# Changes to a minibinder against an Fe2OG dioxygenase domain-containing protein

The target was an Fe2OG dioxygenase domain-containing protein from an Acidobacteriota bacterium.

Target sequence: MPKSDGPAHFHLFLLRNFLDPDHCARLTAELDSAPTTRAPVYLEGVEGTIHETVRKTASLHPARNTVRKIKRRLSSQKSALDEHFGTSLKDCERPQFLRYETGDFFVRHQDGNTDQLDFDHLRARRVSIVVFLNDSFSGGSLTFYDRRKKYGLAGETGLLVAFKADTVHEVLPVTSGKRFTIISWFR

Starting binder sequence: MERRRYRIDFVVLSDGRLRVYIFNSEGVMLPSGFNSSSEERIEEVMERLRRKMKDSDLEFRIIRE

The two are predicted to dock like this:
């Protein structure tokens, strides 16, 4: 019976059908054949272990016009995000397009705006954005943490999720399929 | 007051680039912001981190790809 009031506790901004299913399908098809680079990963920790890997994901590089159109769509959310978070946001960063395959993940982290470190460019990130392009995967939950509170979001085609950049979160390992997302940050 | 503890991993890529990862005591990765271009700058980055985080205990590791 008791369950986390996850979206409210984490102050999540949720916008269903930010991209409609047909748009998600067309974009995913483009991304599936786009040039790819693997995101930075290191594997070596203490001798004989690989448990020190922090992130496994692929960056996808669609056409420049696709990137510009998506950036405009994300930028159009500024007023709604300002209202939800009580902020005066500037612009969003150039969107990144990510694919997580089976075994891919991102360990618990903060995106920015943390009082623990004072680095100008990452401190400027105030709101994090994830847009899910598909739901045809298992695992890969976008999971949020605050002390003992936890909330996992499996994803939904066309869903935009925004959260404060200092929110501790992770992408749990994908266990089957391919997880396609768009990410960005407002400053 | 208890000092905060951090683990800083310097990952030296095969092409000589340096990546810096910072973890707090709970294992949460924090944004670092250091994008050094080479291994030769590890000592400089360590010194900058010691100055910025002088009230903390730092554990440095060097990991070579």
């Amino acid at each position: 019976m008791p369950k986390s009031d996850g979206p409210a506790h984490f102050h999540l901004f949720l916008l269903r059908n930010f991209l409609d299913p047909d748009h998600c399908a067309r974009l995913t098809a483009e991304l599936d054949s786009a040039p790819t680079t693997r995101a930075p990963v290191y594997l070596e920790g203490v001798e004989g272990t690989i448990h020190e890997t922090v992130r496994k994901t692929a960056s996808l590089h669609p056409a420049r016009n696709t990137v510009r159109k998506i950036k405009r769509r994300l930028s159009s959310q500024k007023s709604a995000l300002d209202e939800h978070f009580g902020t005066s946001l500037k612009d969003c960063e150039r969107p990144q397009f990510l694919r997580y395959e089976t075994g891919d993940f991102f360990v618990r982290h903060q995106d920015g705006n943390t009082d623990q470190l004072d680095f100008d460019h990452l401190r400027a990130r105030r709101v994090s954005i994830v847009v899910f392009l598909n739901d045809s995967f298992s695992g890969g939950s976008l999971t949020f943490y605050d002390r003992r509170k936890k909330y996992g979001l499996a994803g939904e085609t066309g869903l935009l999720v925004a959260f404060k950049a200092d929110t501790v979160h992770e992408v749990l390992p994908v266990t089957s399929g391919k997880r396609f997302t768009i990410i960005s940050w407002f400053r | 007051m208890e000092r905060r503890r951090y683990r800083i991993d310097f990952v030296v890529l095969s092409d000589g680039r340096l990546r810096v990862y910072i973890f707090n005591s709970e294992g949460v990765m924090l944004p670092s912001g250091f994008n050094s271009s080479s291994e030769e700058r590890i000592e400089e980055v360590m010194e900058r981190l010691r100055r910025k985080m002088k009230d903390s205990d730092l554990e440095f590791r060097i990991i070579r790809e």

Nothing here was measured: all structures and outcomes are computed predictions.

## p.Pro31Leu

The p.Pro31Leu variant was predicted to bind more weakly than the starting design and was dropped. In a binder loop, Pro31 had rested against target Gln110, Asp111 and Thr114. Leucine met target Leu122 instead, the binder shifted, and its Glu26 lost a backbone hydrogen bond to target Arg108. Proline's compact, rigid ring may have kept the loop in register.

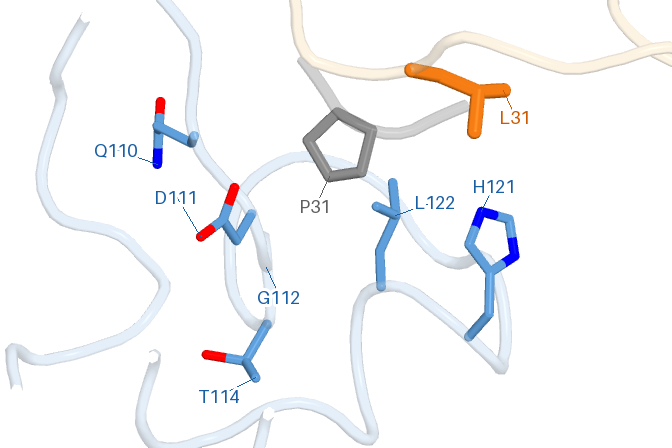
Binder p.Pro31Leu, old side chain gray and new orange, with target Gln110, Asp111, Thr114 and Leu122 in blue. Throughout, dashed lines are the polar contacts of just the one model drawn; the discussion ignores those that don't recur across predictions.

## p.Tyr6Phe

Relative to the starting design, p.Tyr6Phe was expected to benefit binding, and it gave the best design so far. Removing the hydroxyl from this residue in the binder's first strand exchanged a hydrogen bond to target Gln116 for packing against target Leu117, plausibly a better partner for a nonpolar ring. Binder Arg4 also gained a hydrogen bond to the backbone of target Asp115.

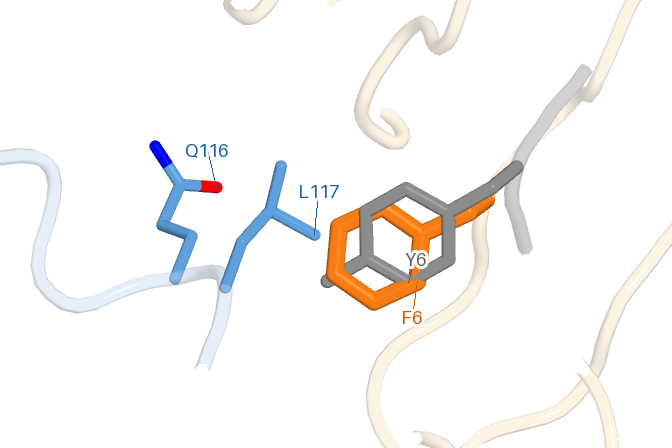
Binder p.Tyr6Phe beside target Gln116 and Leu117.

## p.Phe6Ile

In the prediction, p.Phe6Ile seemed to hurt binding, so Phe6 stayed. Isoleucine made no lasting contact with the target, perhaps because its shorter, branched side chain could not reach Leu117 there. Binder Lys52 also lost its packing against target Phe119.

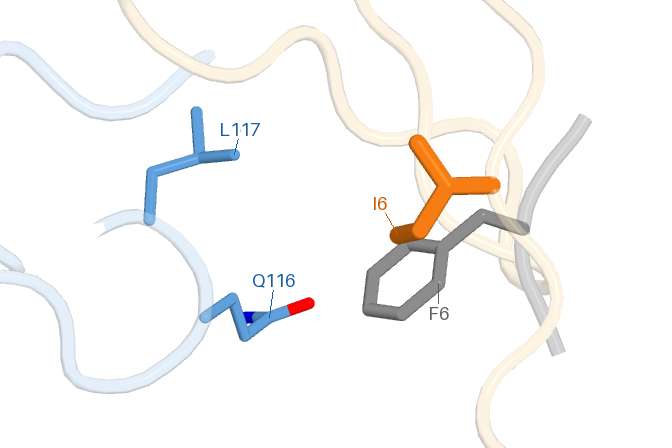
Binder p.Phe6Ile beside target Gln116 and Leu117.

## p.Leu30Tyr/p.Ser32Trp

The p.Leu30Tyr/p.Ser32Trp variant was predicted to be a far weaker binder than the best design so far and was discarded. In the binder loop, Leu30 had lain against target Gln116 and Leu117, and Ser32 had made a backbone hydrogen bond to target His121. The variant could not be placed reliably on the target. The bulky rings may have crowded the loop, but neither could be blamed individually.

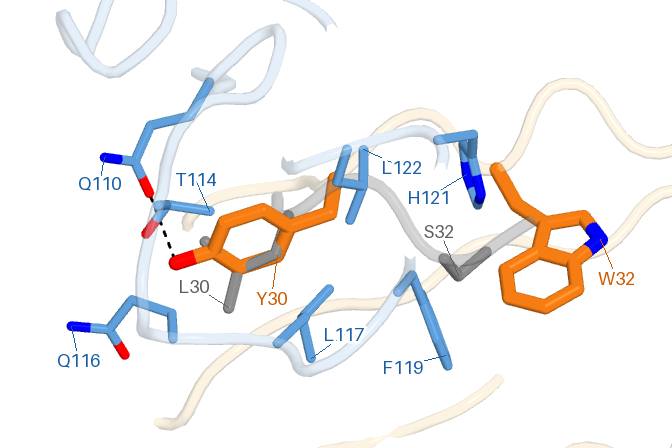
Binder p.Leu30Tyr/p.Ser32Trp with target Gln116, Leu117 and His121.

## p.Asn24His/p.Pro31Val

Against the best design so far, p.Asn24His/p.Pro31Val was expected to be highly detrimental to binding and was not kept. Asn24, in the binder's second strand, had hydrogen-bonded to target Gln116, while Pro31 had nestled among target Gln110, Asp111, Gly112, Thr114 and Leu122. No trustworthy bound arrangement emerged, leaving the new contacts and each change's share of the loss unknown.

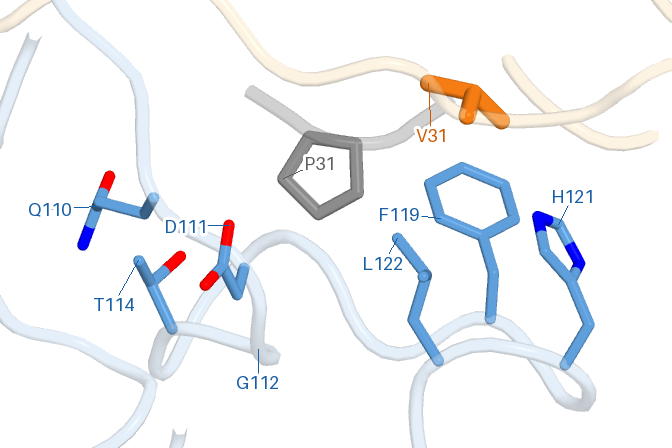
Binder p.Pro31Val with target Gln110, Asp111, Gly112, Thr114 and Leu122.

## p.Met29Leu/p.Gly33Pro

As modelled, p.Met29Leu/p.Gly33Pro seemed to help binding, and both loop changes were carried forward. Binder Leu29 kept methionine's backbone hydrogen bonds with target Arg108 and Gln110 and its packing against Val54 and His109, while trading target Phe106 for Val107.

Binder Gly33 had only grazed target His121 and Leu122. Proline settled against target Phe119 and Leu122 and made a backbone hydrogen bond to His121. Added nonpolar surface and a stiffer loop could explain the gain, though this design did not separate the two changes.

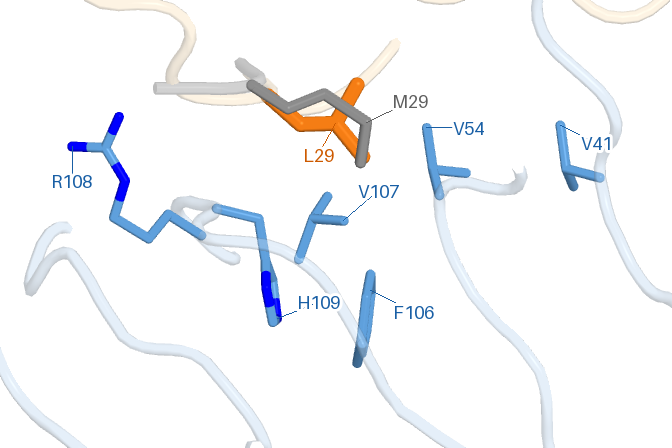
Binder p.Met29Leu with target Val54, Phe106, Val107, Arg108 and His109.

## p.Phe23Tyr/p.Pro33Glu

The p.Phe23Tyr/p.Pro33Glu variant was computed to bind far more weakly than the best design so far and was rejected. Phe23, in the binder's second strand, had leaned on target Val54, which tyrosine hardly reached. Binder Glu33 contacted target His121 and Leu122 but gave up Phe119, and binder Lys52 lost its hydrogen bond to the backbone of target Asp118. Either change may have brought too much polarity to a nonpolar contact.

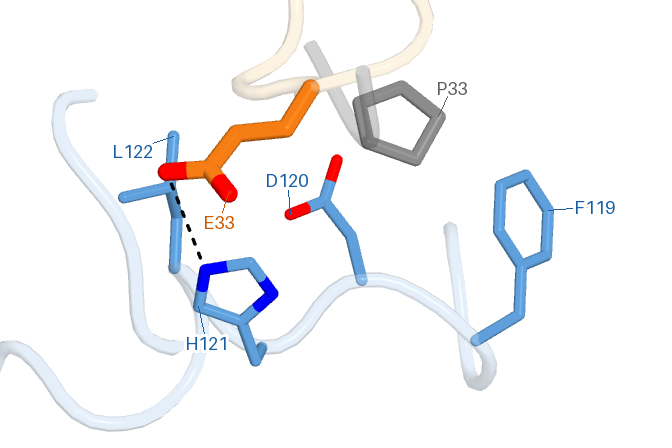
Binder p.Pro33Glu with target Phe119, Asp120, His121 and Leu122.

## p.Pro31Ala

Compared with the best design so far, p.Pro31Ala was predicted to be very harmful to binding, so proline stayed. Alanine only brushed the target surface around Gln110, Asp111, Gly112 and Leu122, and binder Pro33 lost its backbone hydrogen bond to target His121. Since both larger leucine and smaller alanine fared worse, the site probably favored proline's particular shape and backbone restraint.

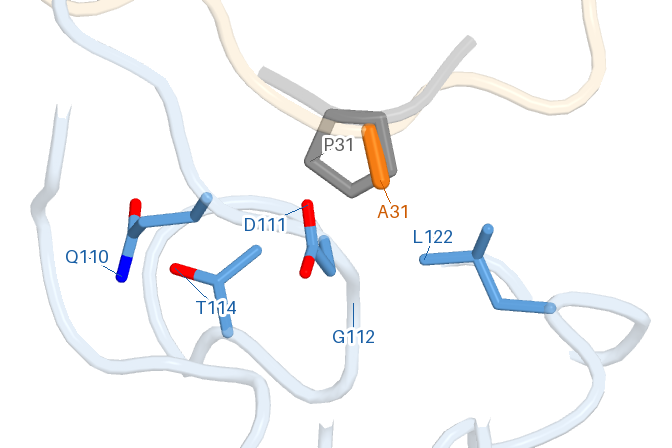
Binder p.Pro31Ala with target Gln110, Asp111, Gly112, Thr114 and Leu122.

## p.Asn24Thr

The change p.Asn24Thr seemed to hurt predicted binding greatly and was dropped. Threonine lost asparagine's hydrogen bond to target Gln116, perhaps because its polar group sits closer to the backbone. Binder Phe6, Pro31 and Pro33 also lost interactions with target Leu117, Thr114 and His121, respectively, suggesting that Asn24 helped position a wider area.

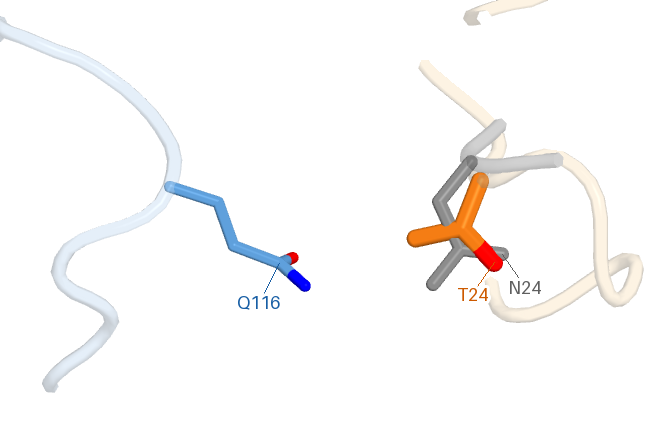
Binder p.Asn24Thr beside target Gln116.

## p.Pro31Ala/p.Lys52Leu

The p.Pro31Ala/p.Lys52Leu variant was modelled as a much weaker binder than the best design so far and was set aside. Binder Ala31 made a backbone hydrogen bond with target Gln110 but retained packing only against Gly112. In the binder's helix, Leu52 still met target Phe119 but lacked lysine's hydrogen bond to the Asp118 backbone. A salt bridge gained between binder Arg61 and target Glu52 did not compensate. Alanine alone had already been very costly, so leucine's contribution was unclear.

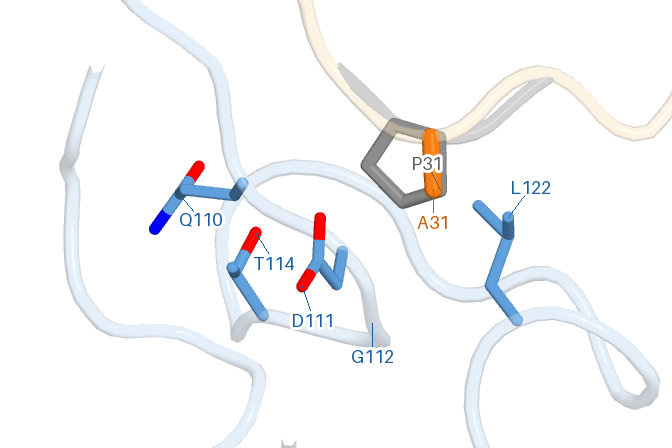
Binder p.Pro31Ala with target Gln110, Asp111, Gly112, Thr114 and Leu122.

## p.Leu30Phe

Relative to the best design so far, p.Leu30Phe was expected to be strongly detrimental to binding and was not adopted. The ring kept leucine's contacts with target Gln116 and Leu117 and added Gln110. However, binder Arg4 and Asn24 lost their hydrogen bonds to target Asp115 and Gln116, and binder Pro31 left target Thr114. The extra bulk may have displaced its neighbors.

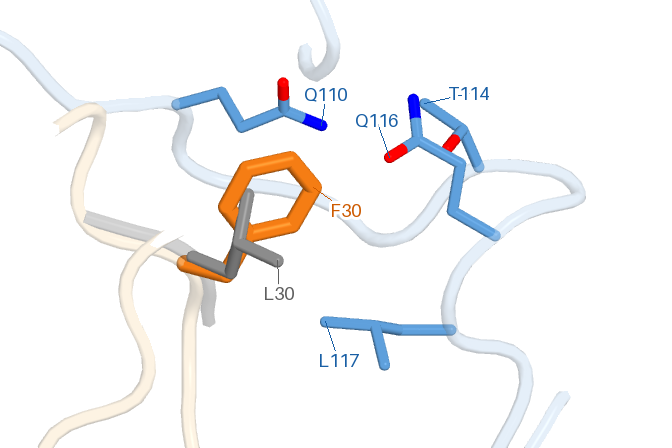
Binder p.Leu30Phe with target Gln110, Thr114, Gln116 and Leu117.

## p.Lys52Ala

By prediction, p.Lys52Ala seemed to hurt binding, and lysine was retained. Alanine still touched target Phe119 but lost both the packing and the hydrogen bond at target Asp118. Binder Pro31, Pro33 and Met53 also shed contacts. Lysine probably suited this helix position because its long chain can lie along a ring while its amino group reaches a backbone carbonyl.

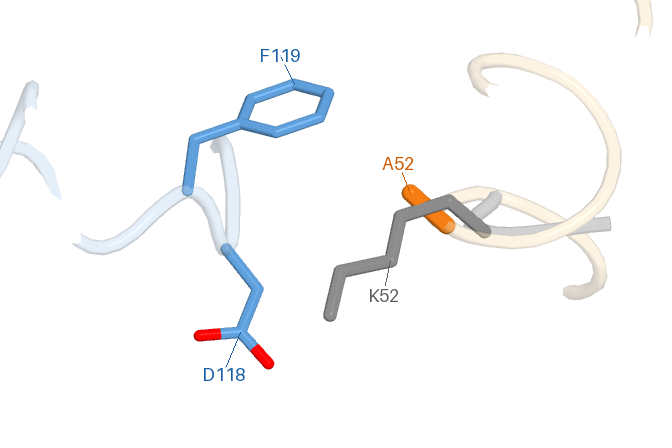
Binder p.Lys52Ala beside target Asp118 and Phe119.

## p.Leu30Phe/p.Lys52Met

The p.Leu30Phe/p.Lys52Met variant was predicted to bind far more weakly than the best design so far and was discarded. Binder Phe30 again reached target Gln110, while binder Pro31 came away from target Gln110, Gly112 and Thr114. Methionine preserved contact with target Phe119 but not the hydrogen bond to Asp118. It did not rescue the already costly phenylalanine.

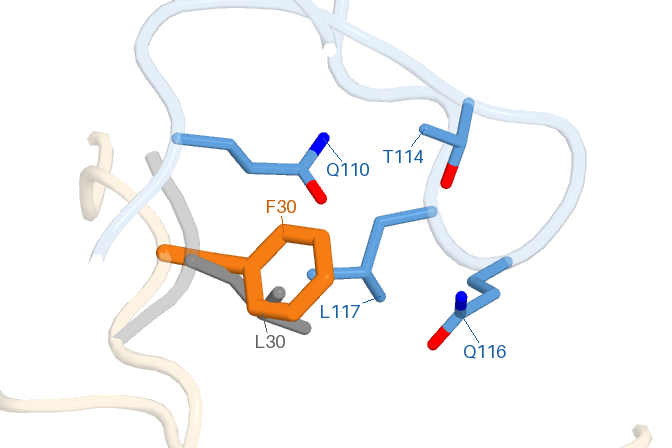
Binder p.Leu30Phe with target Gln110, Thr114, Gln116 and Leu117.

## p.Leu30Met

Against the best design so far, p.Leu30Met was computed to be very damaging to binding, so leucine stayed. Methionine kept the contacts with target Gln116 and Leu117 and added Thr114, which left the loss unexplained. A preference for leucine's compact, branched shape would fit both this result and those with aromatic replacements.

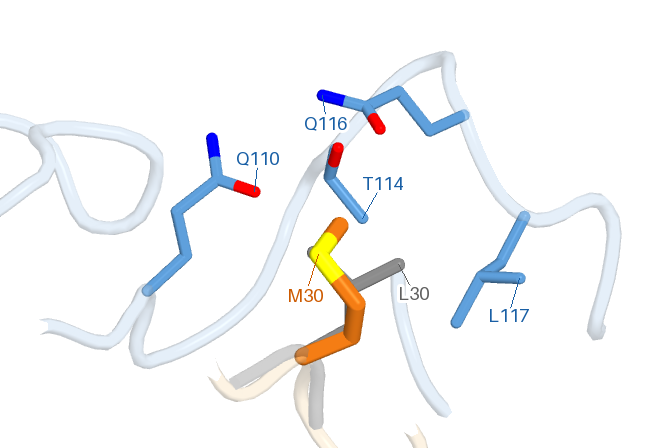
Binder p.Leu30Met with target Gln110, Thr114, Gln116 and Leu117.

## p.Ser32Glu/p.Phe34Tyr

Together, p.Ser32Glu/p.Phe34Tyr seemed to help predicted binding, and both loop changes entered the best design so far. Binder Glu32, like serine, only skimmed target Leu122. Binder Tyr34 lightly touched target Phe119, whereas phenylalanine had made no persistent contact. Binder Phe6 and Pro33 actually lost packing against target Leu117 and Leu122, respectively. The contacts did not account for the improvement, and neither change could be credited alone.

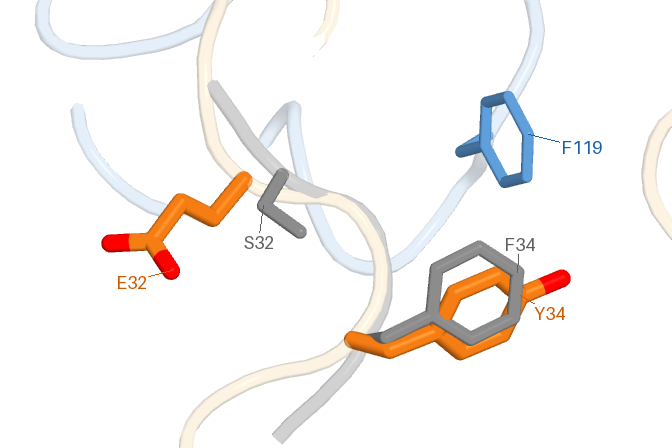
Binder p.Ser32Glu/p.Phe34Tyr beside target Phe119.

## p.Phe23Val/p.Arg64Phe

The p.Phe23Val/p.Arg64Phe variant was modelled as a weaker binder than the best design so far and was dropped. Valine lost phenylalanine's contact with target Val54, and binder Tyr21 and Leu29 parted from target Val54 and Val107, respectively. In the binder's third strand, Arg64 had grazed target Leu43, while Phe64 found no stable partner. Uncovering target Val54 was a plausible cause, though not an isolated one.

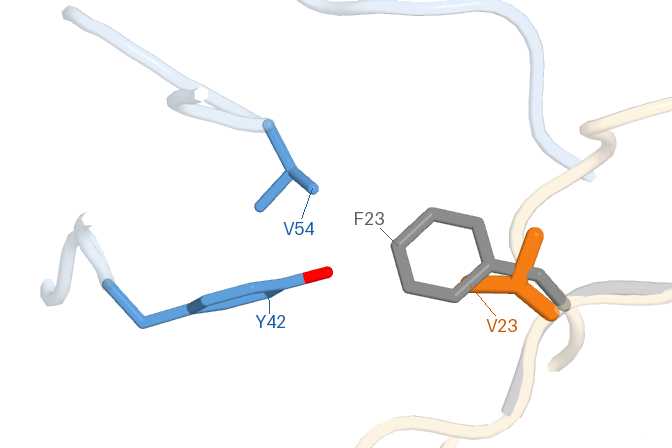
Binder p.Phe23Val beside target Tyr42 and Val54.

## p.Pro33Gly/p.Glu39Pro

Relative to the best design so far, p.Pro33Gly/p.Glu39Pro was expected to be detrimental to binding and was not kept. Binder Gly33 preserved the backbone hydrogen bond to target His121 but lost proline's packing against Phe119, although binder Tyr34 now met that ring. Binder loop position 39 had no lasting target contact before or after. The result fitted a benefit from Pro33, but Pro39 might also have strained its own loop.

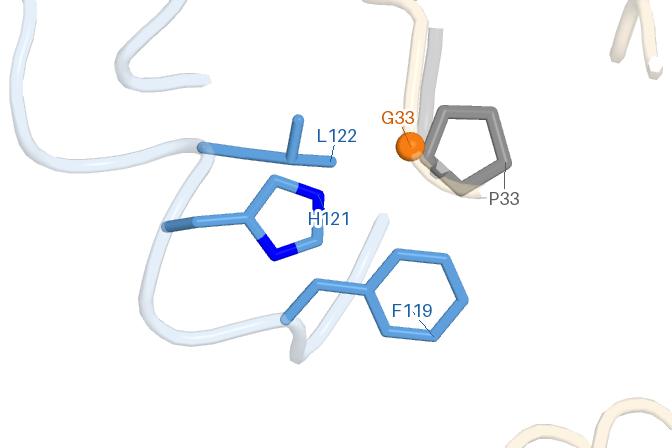
Binder p.Pro33Gly with target Phe119, His121 and Leu122.

## The final design and what the predictions favored

The best design overall carried p.Tyr6Phe/p.Met29Leu/p.Ser32Glu/p.Gly33Pro/p.Phe34Tyr. It was predicted to bind far better than the starting design, with a confidently modelled interface.

Final binder sequence: MERRRFRIDFVVLSDGRLRVYIFNSEGVLLPEPYNSSSEERIEEVMERLRRKMKDSDLEFRIIRE

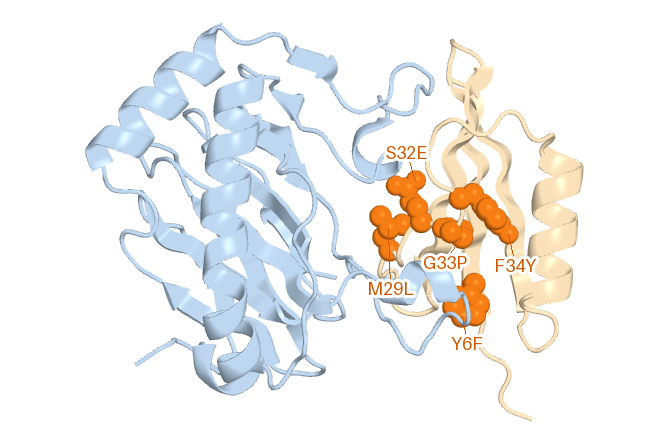
The final complex, target pale blue and binder pale orange, with side chains that differ from the start as orange spheres.

The predictions favored a closely fitted binder loop. Leu29 paired its backbone with target Arg108 and Gln110, branched Leu30 lay against target Gln116 and Leu117, and rigid Pro31 filled the surface around target Gly112. Pro33 met target Phe119 and hydrogen-bonded through its backbone to His121. Leu29 with Pro33, and the more peripheral Glu32 with Tyr34, were favored as pairs.

Around this loop, the predictions favored polar groups with enough reach: binder Asn24 for target Gln116, and binder Lys52 for the backbone of target Asp118. Phenylalanine did best at binder position 23, over target Val54, and at position 6, although its contact with target Leu117 did not persist. Binder Val11, Tyr21 and Ile63 covered target Tyr42, and binder Arg61 formed a salt bridge with target Glu52, but these positions were never varied.

The predictions argued against replacing binder Leu30 or Pro31, even where contacts were added, and against removing the hydrogen bonds of Asn24 or Lys52. Less certainly, because the evidence came from paired changes, they also disfavored tryptophan at binder position 32, glutamate or glycine at 33, and a smaller or more polar side chain at 23.